# Shaping a nanobody against a Frankia RelE family toxin

The target is a RelE family toxin from a type II toxin-antitoxin system of an unclassified Frankia, and the binder is a 116-residue nanobody.

Target sequence: MKYTFRWRERAVRQLRAIPQPTALALLRALSLLGDDPRRPGSQVKKLAGHEDRYRLRVGDHRLLYEMDDGVLVVLAVGVGHRREVYCGM

Starting nanobody: EVQLVESGGGLVQAGGSLRLFCAASGFTVEHHFIAWLRQAPGKRREWVALIVSDELTLYADSVKDRFTISRDNAKNTVSLQMNSLKPEDTAIYFCARLGLRGFDLWGQGTQVTVSS

This is the structural model for those sequences.
């Protein structure tokens, strides 16, 4: 039931560009999805118009991800109310 | 029967190098985020390095460019290469798995002592 995590190159650069404490908080929240990455909650929202695409919210930051056959692929990381600037929206 | 076991600690002169190993059993390191933390005497435990994937590793500012975290999926281990060691790096070093409520699995720790 554990997912393999993969990161798009853009998402890696975006994560490295935010302050380390914020990056660690995002990663801790992401690790919680290892058991059920699809479960809706206050921090997780399924995105309309996409198959298996979700947003994880931590403070002002958002992490965009998709599931693909046992793999959780992190697509982008950015500021929450600026999510329209995410690539692939 | 899930556990982490650290090894490779010891005494080293300032400026020297040391490699720590963290062996996992009962789970696969490739599917998890594994960190190194350290605790010096009388101080709070602090995060040192985290491996999320082969492409994504993170480091505390105090060790950046001196320490390298890596993993060997075939041996199911995570290692910490520590270069240019300073007396301030003296601590018990722990590996830990990042889980549901923070770090949910810890090794016993391995002592690193850096002499001036």
């Amino acid at each position: 039931m554990k997912y393999t995590f993969r990161w798009r190159e853009r998402a890696v650069r975006q994560l490295r560009a935010i302050p380390q404490p914020t990056a660690l908080a995002l990663l801790r929240a992401l690790s919680l999805l290892g058991d059920d990455p699809r479960r809706p909650g206050s921090q997780v929202k399924k995105l309309a118009g996409h198959e298996d695409r979700y947003r994880l919210r931590v403070g002002d930051h958002r992490l965009l991800y998709e599931m693909d056959d046992g793999v959780l692929v992190v697509l982008a990381v950015g500021v929450g109310h600026r999510r329209e600037v995410y690539c692939g929206m | 029967e899930v556990q982490l076991v650290e090894s490779g600690g010891g005494l080293v002169q300032a400026g020297g190098s040391l490699r720590l190993f963290c062996a996992a059993s009962g789970f696969t390191v490739e599917h998890h985020f594994i960190a190194w933390l350290r605790q010096a005497p009388g101080k709070r435990r602090e995060w040192v390095a985290l491996i999320v994937s082969d492409e994504l590793t993170l480091y505390a500012d105090s060790v950046k460019d001196r320490f390298t975290i890596s993993r060997d999926n075939a041996k199911n281990t995570v290692s910490l290469q520590m270069n240019s060691l300073k007396p301030e790096d003296t601590a018990i070093y722990f590996c830990a798995r990042l889980g549901l409520r923070g770090f949910d699995l810890w090794g016993q720790g391995t002592q690193v002592t850096v002499s001036s």

The site on the toxin combines an N-terminal strand, T4 to W7, with a helical surface running from V12 to L32. At the start, the nanobody's CDR1 lies against the toxin's T4, F5, L27, L30 and S31, and CDR2 meets W7, L15, R16, Q20 and L27. CDR3 reaches the toxin's R28 and L32, while framework W47 rests on its Q20 and L24.

All structures and effects here come from comparing computed models, and none is measured. Numbering is sequential along each chain rather than by an antibody scheme. Mutations are always in the nanobody, and each variant is compared with the parent sequence, the best design up to that point.

## 1. H31Y

With H31Y, the toxin is predicted to be held more tightly. In CDR1, the histidine packs only on the toxin's T4, whereas tyrosine covers K2, Y3 and T4. The longer aromatic side chain probably helps by burying more of this N-terminal stretch. H31Y enters the parent sequence.

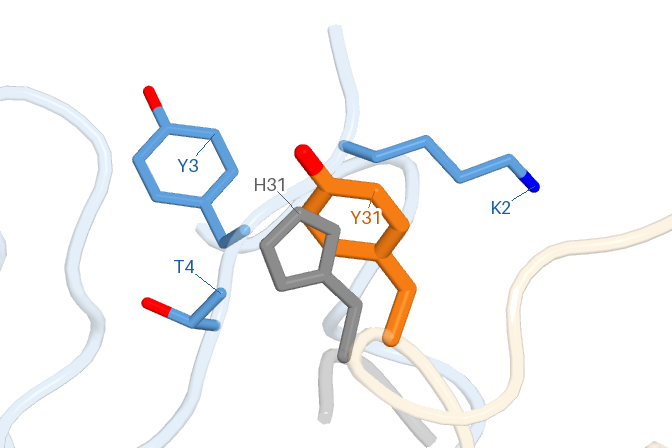
H31Y beside the toxin's K2, Y3 and T4, with the old side chain gray, the new one orange and target residues blue. Each close-up shows one of several predicted models, with close polar atoms joined by dashes; the text follows the consensus of the predictions, so the two can differ.

## 2. L98D

The predicted effect of L98D is favorable. This CDR3 leucine packs on the toxin's L27 and R28, and aspartate trades that packing for a salt bridge with R28 and a hydrogen bond to S31. Contacts also appear in CDR2, where S53 meets the toxin's F5 and E55 hydrogen-bonds to the backbone of its W7. The gain may reflect both charge pairing and better seating along the strand. L98D is carried forward.

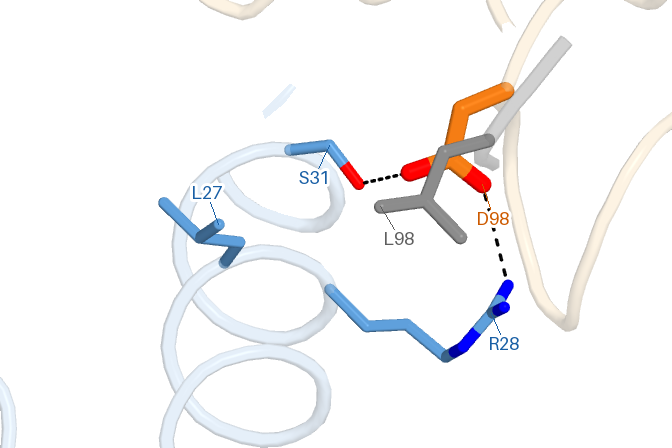
L98D with the toxin's L27, R28 and S31.

## 3. L56I + L58V + Y59S + D98Y

Against the parent sequence, L56I + L58V + Y59S + D98Y computes as far worse, with no reliable placement on the toxin. In the parent, L56 packs on the toxin's W7 and L15, L58 on its L27, and Y59 makes a backbone hydrogen bond to its Q20. The variant reshapes all three CDR2 residues and removes the charge that pairs with the toxin's R28, so this result alone cannot identify a culprit.

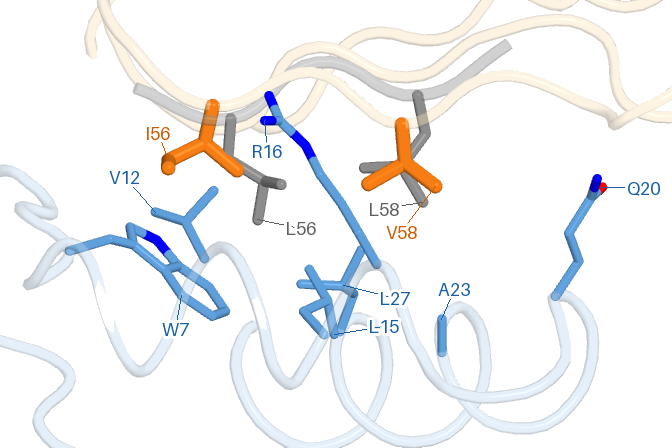
L56I and L58V near the toxin's W7, V12, L15, R16, Q20, A23 and L27.

## 4. F33L

F33L is expected to bind far less well than the parent sequence. The CDR1 phenylalanine packs on the toxin's F5, L27, L30 and S31, bridging strand and helix. With leucine, the model finds no convincing complex. Hydrophobicity alone seems insufficient here, and the broad, flat ring is probably needed to fill the space.

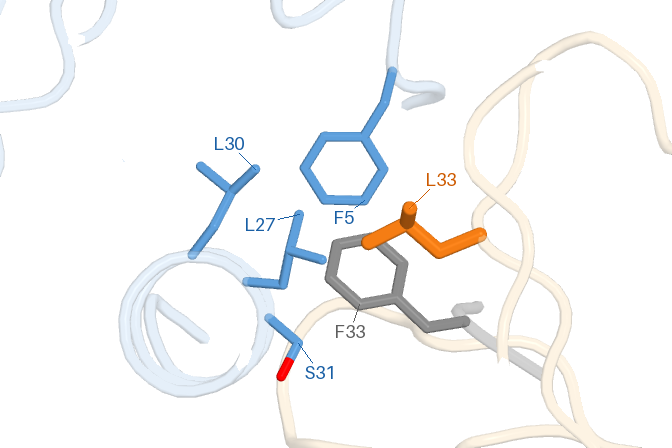
F33L among the toxin's F5, L27, L30 and S31.

## 5. G99A

For predicted binding, G99A is harmful. The CDR3 glycine only grazes the toxin's R28, S31 and L32, and alanine grazes the first two. The clearer losses are elsewhere: D98 gives up its hydrogen bond to the toxin's S31, and S53 its packing on F5. In this version of the loop, even a methyl group may displace the neighboring aspartate.

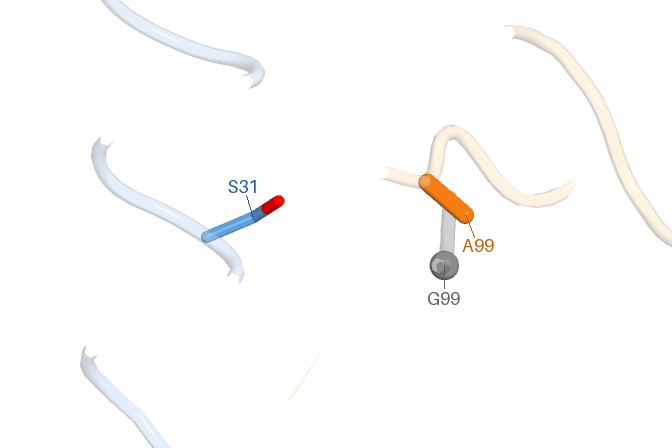
G99A next to the toxin's S31.

## 6. Y59W

Should Y59W be adopted, the toxin would be held about as tightly, according to the model. Tryptophan keeps this CDR2 position's backbone hydrogen bond to the toxin's Q20 and adds packing on R16. The extra contact brings no evident benefit, and the parent sequence keeps tyrosine.

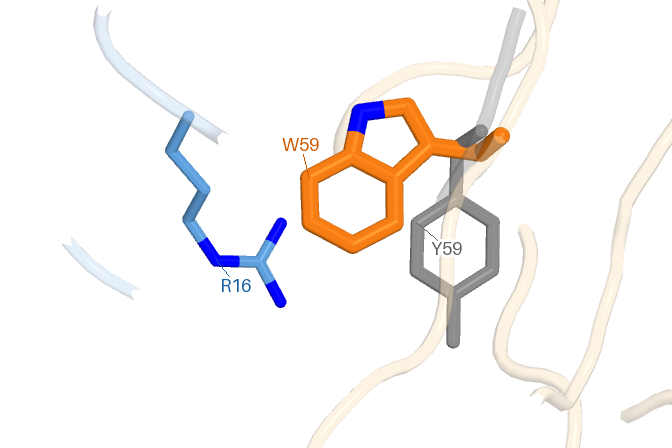
Y59W alongside the toxin's R16.

## 7. G99T

The computed effect of G99T is unfavorable. Of glycine's light contacts, threonine retains only the one with the toxin's S31. The nanobody's L100 gains packing on the toxin's R28, but F33 loses L30 and D98 again loses its bond to S31. Both substitutions at position 99 break that bond, suggesting that glycine suits the loop while aspartate sits beside it.

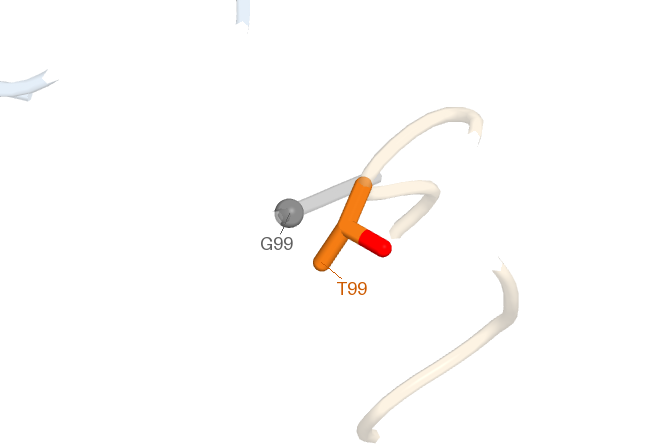
G99T, with no toxin residue close enough to be drawn.

## 8. S53R

Relative to the parent sequence, S53R is predicted to be far worse. The small CDR2 serine sits against the toxin's F5, and with arginine no dependable binding mode emerges. A long cationic side chain plausibly crowds the strand and may be repelled by the toxin's nearby R6.

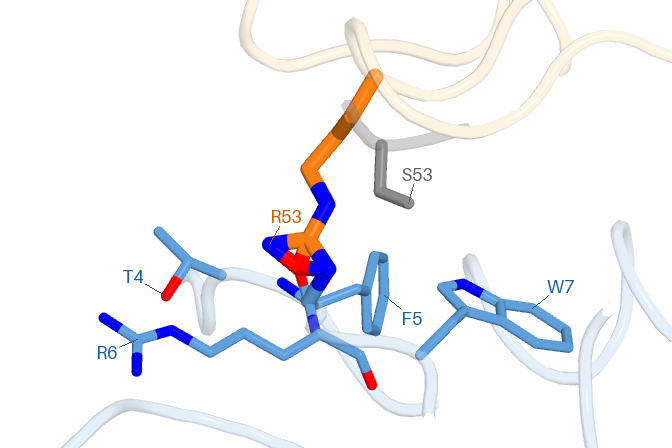
S53R by the toxin's T4, F5, R6 and W7.

## 9. H32S + E55K + L58G + L100V

Modelled binding for H32S + E55K + L58G + L100V falls far below that of the parent sequence, and the pose is unresolved. The parent's E55 forms a salt bridge with the toxin's R6, so lysine would set like charges together. The variant also trims L58 and L100, which pack on the toxin's L27 and L32 respectively, and H32, which only brushes its M1. Charge reversal is a reasonable suspect, but it is not isolated.

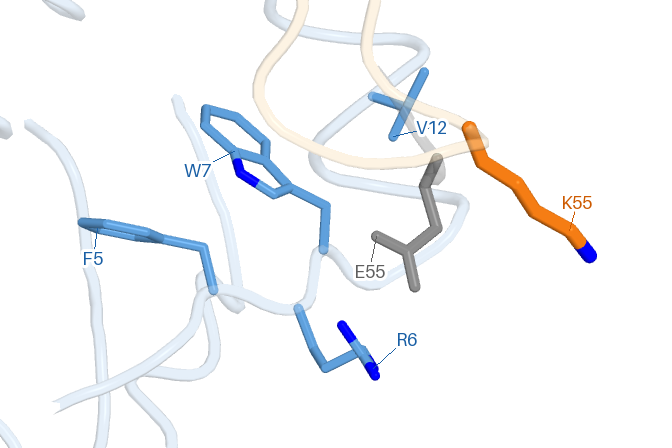
E55K laid onto the parent's pose, with the toxin's F5, R6, W7 and V12.

## 10. Y31H + L50D + R101N + G102L

Y31H + L50D + R101N + G102L is very harmful to predicted binding and yields no trustworthy complex. Y31H undoes the earlier gain at the toxin's K2 and Y3. L50D puts a charge near its hydrophobic L24 and L27, which the leucine only skims. R101 and G102 have little contact beyond a brush with the toxin's R28, though replacing them could reshape CDR3. The contributions cannot be separated.

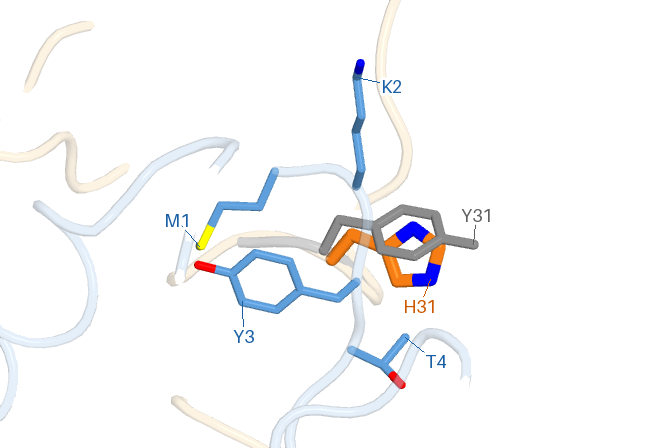
Y31H laid onto the parent's pose, with the toxin's M1, K2, Y3 and T4.

## 11. L56I

With L56I alone, the toxin is expected to be held far more weakly, and the model cannot settle on a pose. Leucine packs on the toxin's W7 and L15. Isoleucine has the same volume but branches closer to the backbone, so shape appears to matter greatly here. This mutation could by itself account for variant 3, although the others there are not thereby cleared.

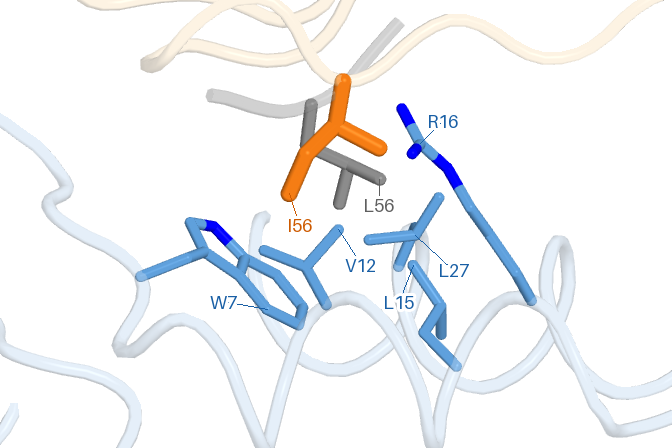
L56I among the toxin's W7, V12, L15, R16 and L27.

## 12. Y59I

The predicted effect of Y59I is roughly neutral. The backbone hydrogen bond to the toxin's Q20 survives, and the nanobody's D61 adds another to the same residue. Tyrosine, tryptophan and isoleucine perform alike, as one might expect of a position working through its main chain. The parent sequence is unchanged.

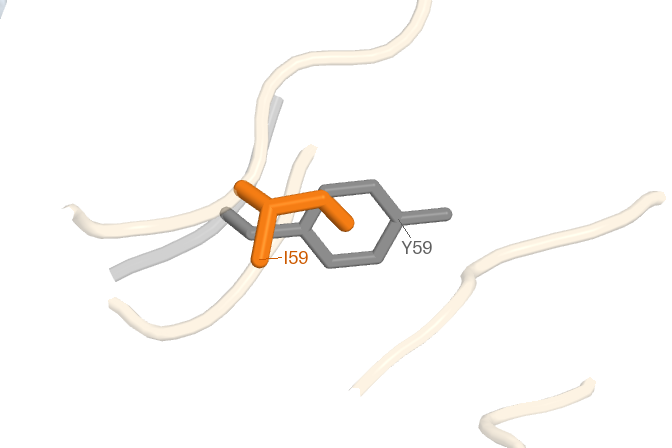
Y59I, with no toxin residue near enough to be shown.

## 13. F33G

Compared with the parent sequence, F33G computes as far worse, without a credible docked structure. Glycine removes the whole side chain that packs on the toxin's F5, L27, L30 and S31, presumably leaving a cavity. Together with F33L, this argues that the ring is an anchor.

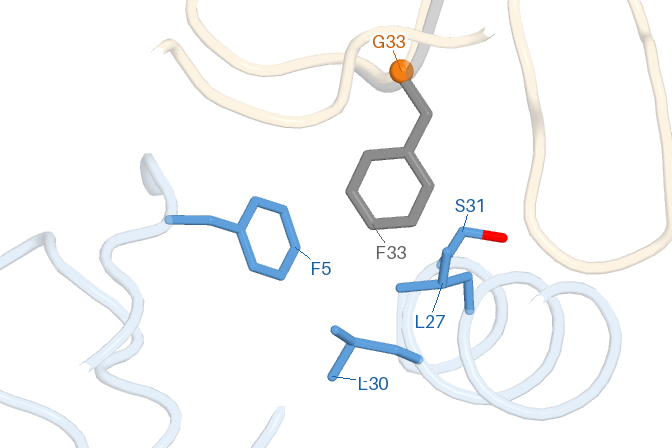
F33G laid onto the parent's pose, with the toxin's F5, L27, L30 and S31.

## 14. E55M

E55M is expected to bind far more weakly than the parent sequence, and its placement is uncertain. Glutamate packs on the toxin's R6, forms a salt bridge with it and hydrogen-bonds to the backbone of W7. Methionine offers similar reach but no carboxylate. The polar interactions therefore seem essential, which also fits the variant containing E55K.

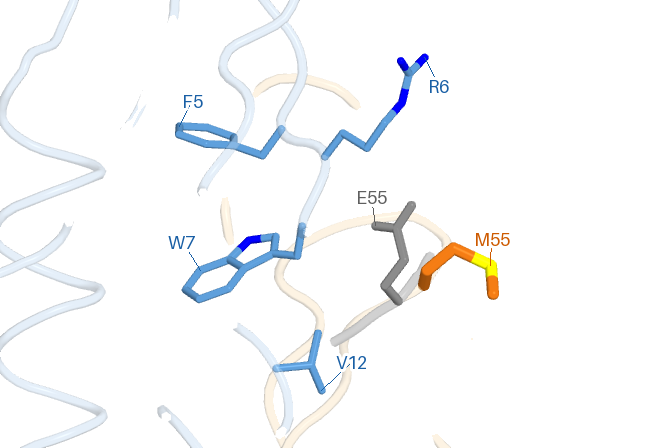
E55M near the toxin's F5, R6, W7 and V12.

## 15. T28S + D98L + G99A + L100Y

For predicted binding, T28S + D98L + G99A + L100Y is beneficial. Where L100 packs only on the toxin's L32, tyrosine packs on A29 and L32 and makes backbone hydrogen bonds to R28 and S31. Position 98 returns to leucine, exchanging its salt bridge and hydrogen bond for packing on the toxin's R28. A99 makes only light contact, and the nanobody's residue 28 has no steady partner before or after. S53 and L58 lose their packing on the toxin's F5 and L27, respectively.

Two of these mutations run against earlier results, which shows how much context matters. With D98 gone, alanine has no aspartate bond to disturb, and CDR3 seems to grip the helix in a different way. Y100 makes the most visible new contacts, but credit belongs to the set. All four enter the parent sequence.

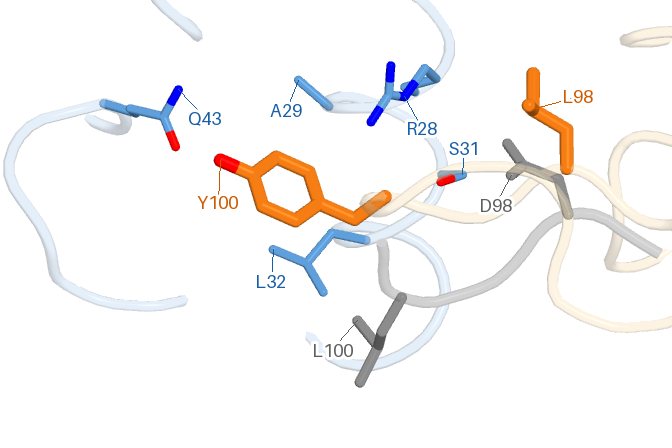
L100Y and D98L with the toxin's R28, A29, S31, L32 and Q43.

## 16. E30D + H32N + F33Y + T57A

Should E30D + H32N + F33Y + T57A be adopted, the predicted hold on the toxin would be far weaker. The shorter D30 largely loses glutamate's packing on the toxin's T4, and position 32 remains marginal. Y33 keeps the toxin's F5, L27 and S31 and hydrogen-bonds to the L27 backbone, but loses L30. A57 lacks threonine's backbone hydrogen bond to the toxin's R16. The new bond apparently cannot offset these losses, though no single mutation can be blamed.

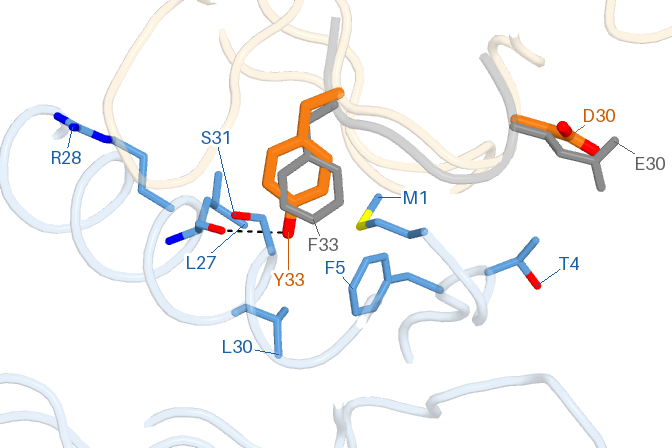
F33Y and E30D with the toxin's M1, T4, F5, L27, R28, L30 and S31.

## 17. Y31W + F33L + L58T + R101M

The computed effect of Y31W + F33L + L58T + R101M is strongly unfavorable, with no well-defined complex. In this parent, Y31 covers the toxin's K2 to T4, L58 packs on its L15, and R101 makes a backbone hydrogen bond to its R28. F33L was severely damaging alone in an earlier parent and may be enough here, so we learn little about the other three.

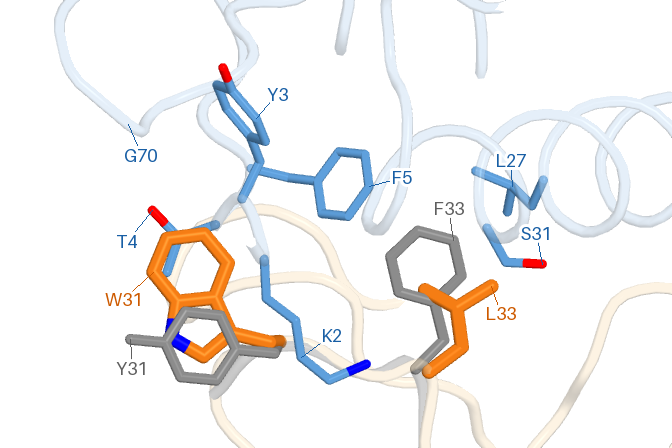
F33L and Y31W laid onto the parent's pose, with the toxin's K2, Y3, T4, F5, L27, S31 and G70.

## The resulting nanobody

The best design is variant 15, which differs from the start by T28S + H31Y + G99A + L100Y. It is predicted to bind far better than the starting nanobody, and its interface is modelled with confidence.

Final sequence: EVQLVESGGGLVQAGGSLRLFCAASGFSVEYHFIAWLRQAPGKRREWVALIVSDELTLYADSVKDRFTISRDNAKNTVSLQMNSLKPEDTAIYFCARLAYRGFDLWGQGTQVTVSS

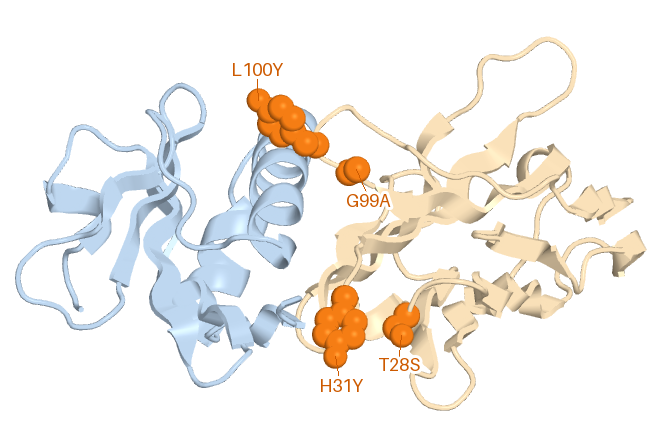
The whole final complex, with the toxin pale blue, the nanobody pale orange and side chains that differ from the start as orange spheres.

## What this toxin wants from a binder

The predictions favor phenylalanine at nanobody position 33, bridging the toxin's strand and helix, and leucine at 56 against its W7 and L15. They also favor glutamate at 55 to engage the toxin's R6 and the W7 backbone, and tyrosine at 31 to cover K2 to T4. W47 and V52 supply further packing but are never varied.

In CDR3, the models prefer L98, A99 and Y100 together along the toxin's R28 to L32. Aspartate at 98 with glycine at 99 is a lesser alternative, so this loop is best judged as a unit. Position 59 accepts all three large side chains tried singly, probably because its bond to the toxin's Q20 uses the backbone.

The predictions argue against shrinking F33, swapping L56 for isoleucine, removing the charge of E55, putting arginine in place of the small S53, or enlarging position 99 beside D98.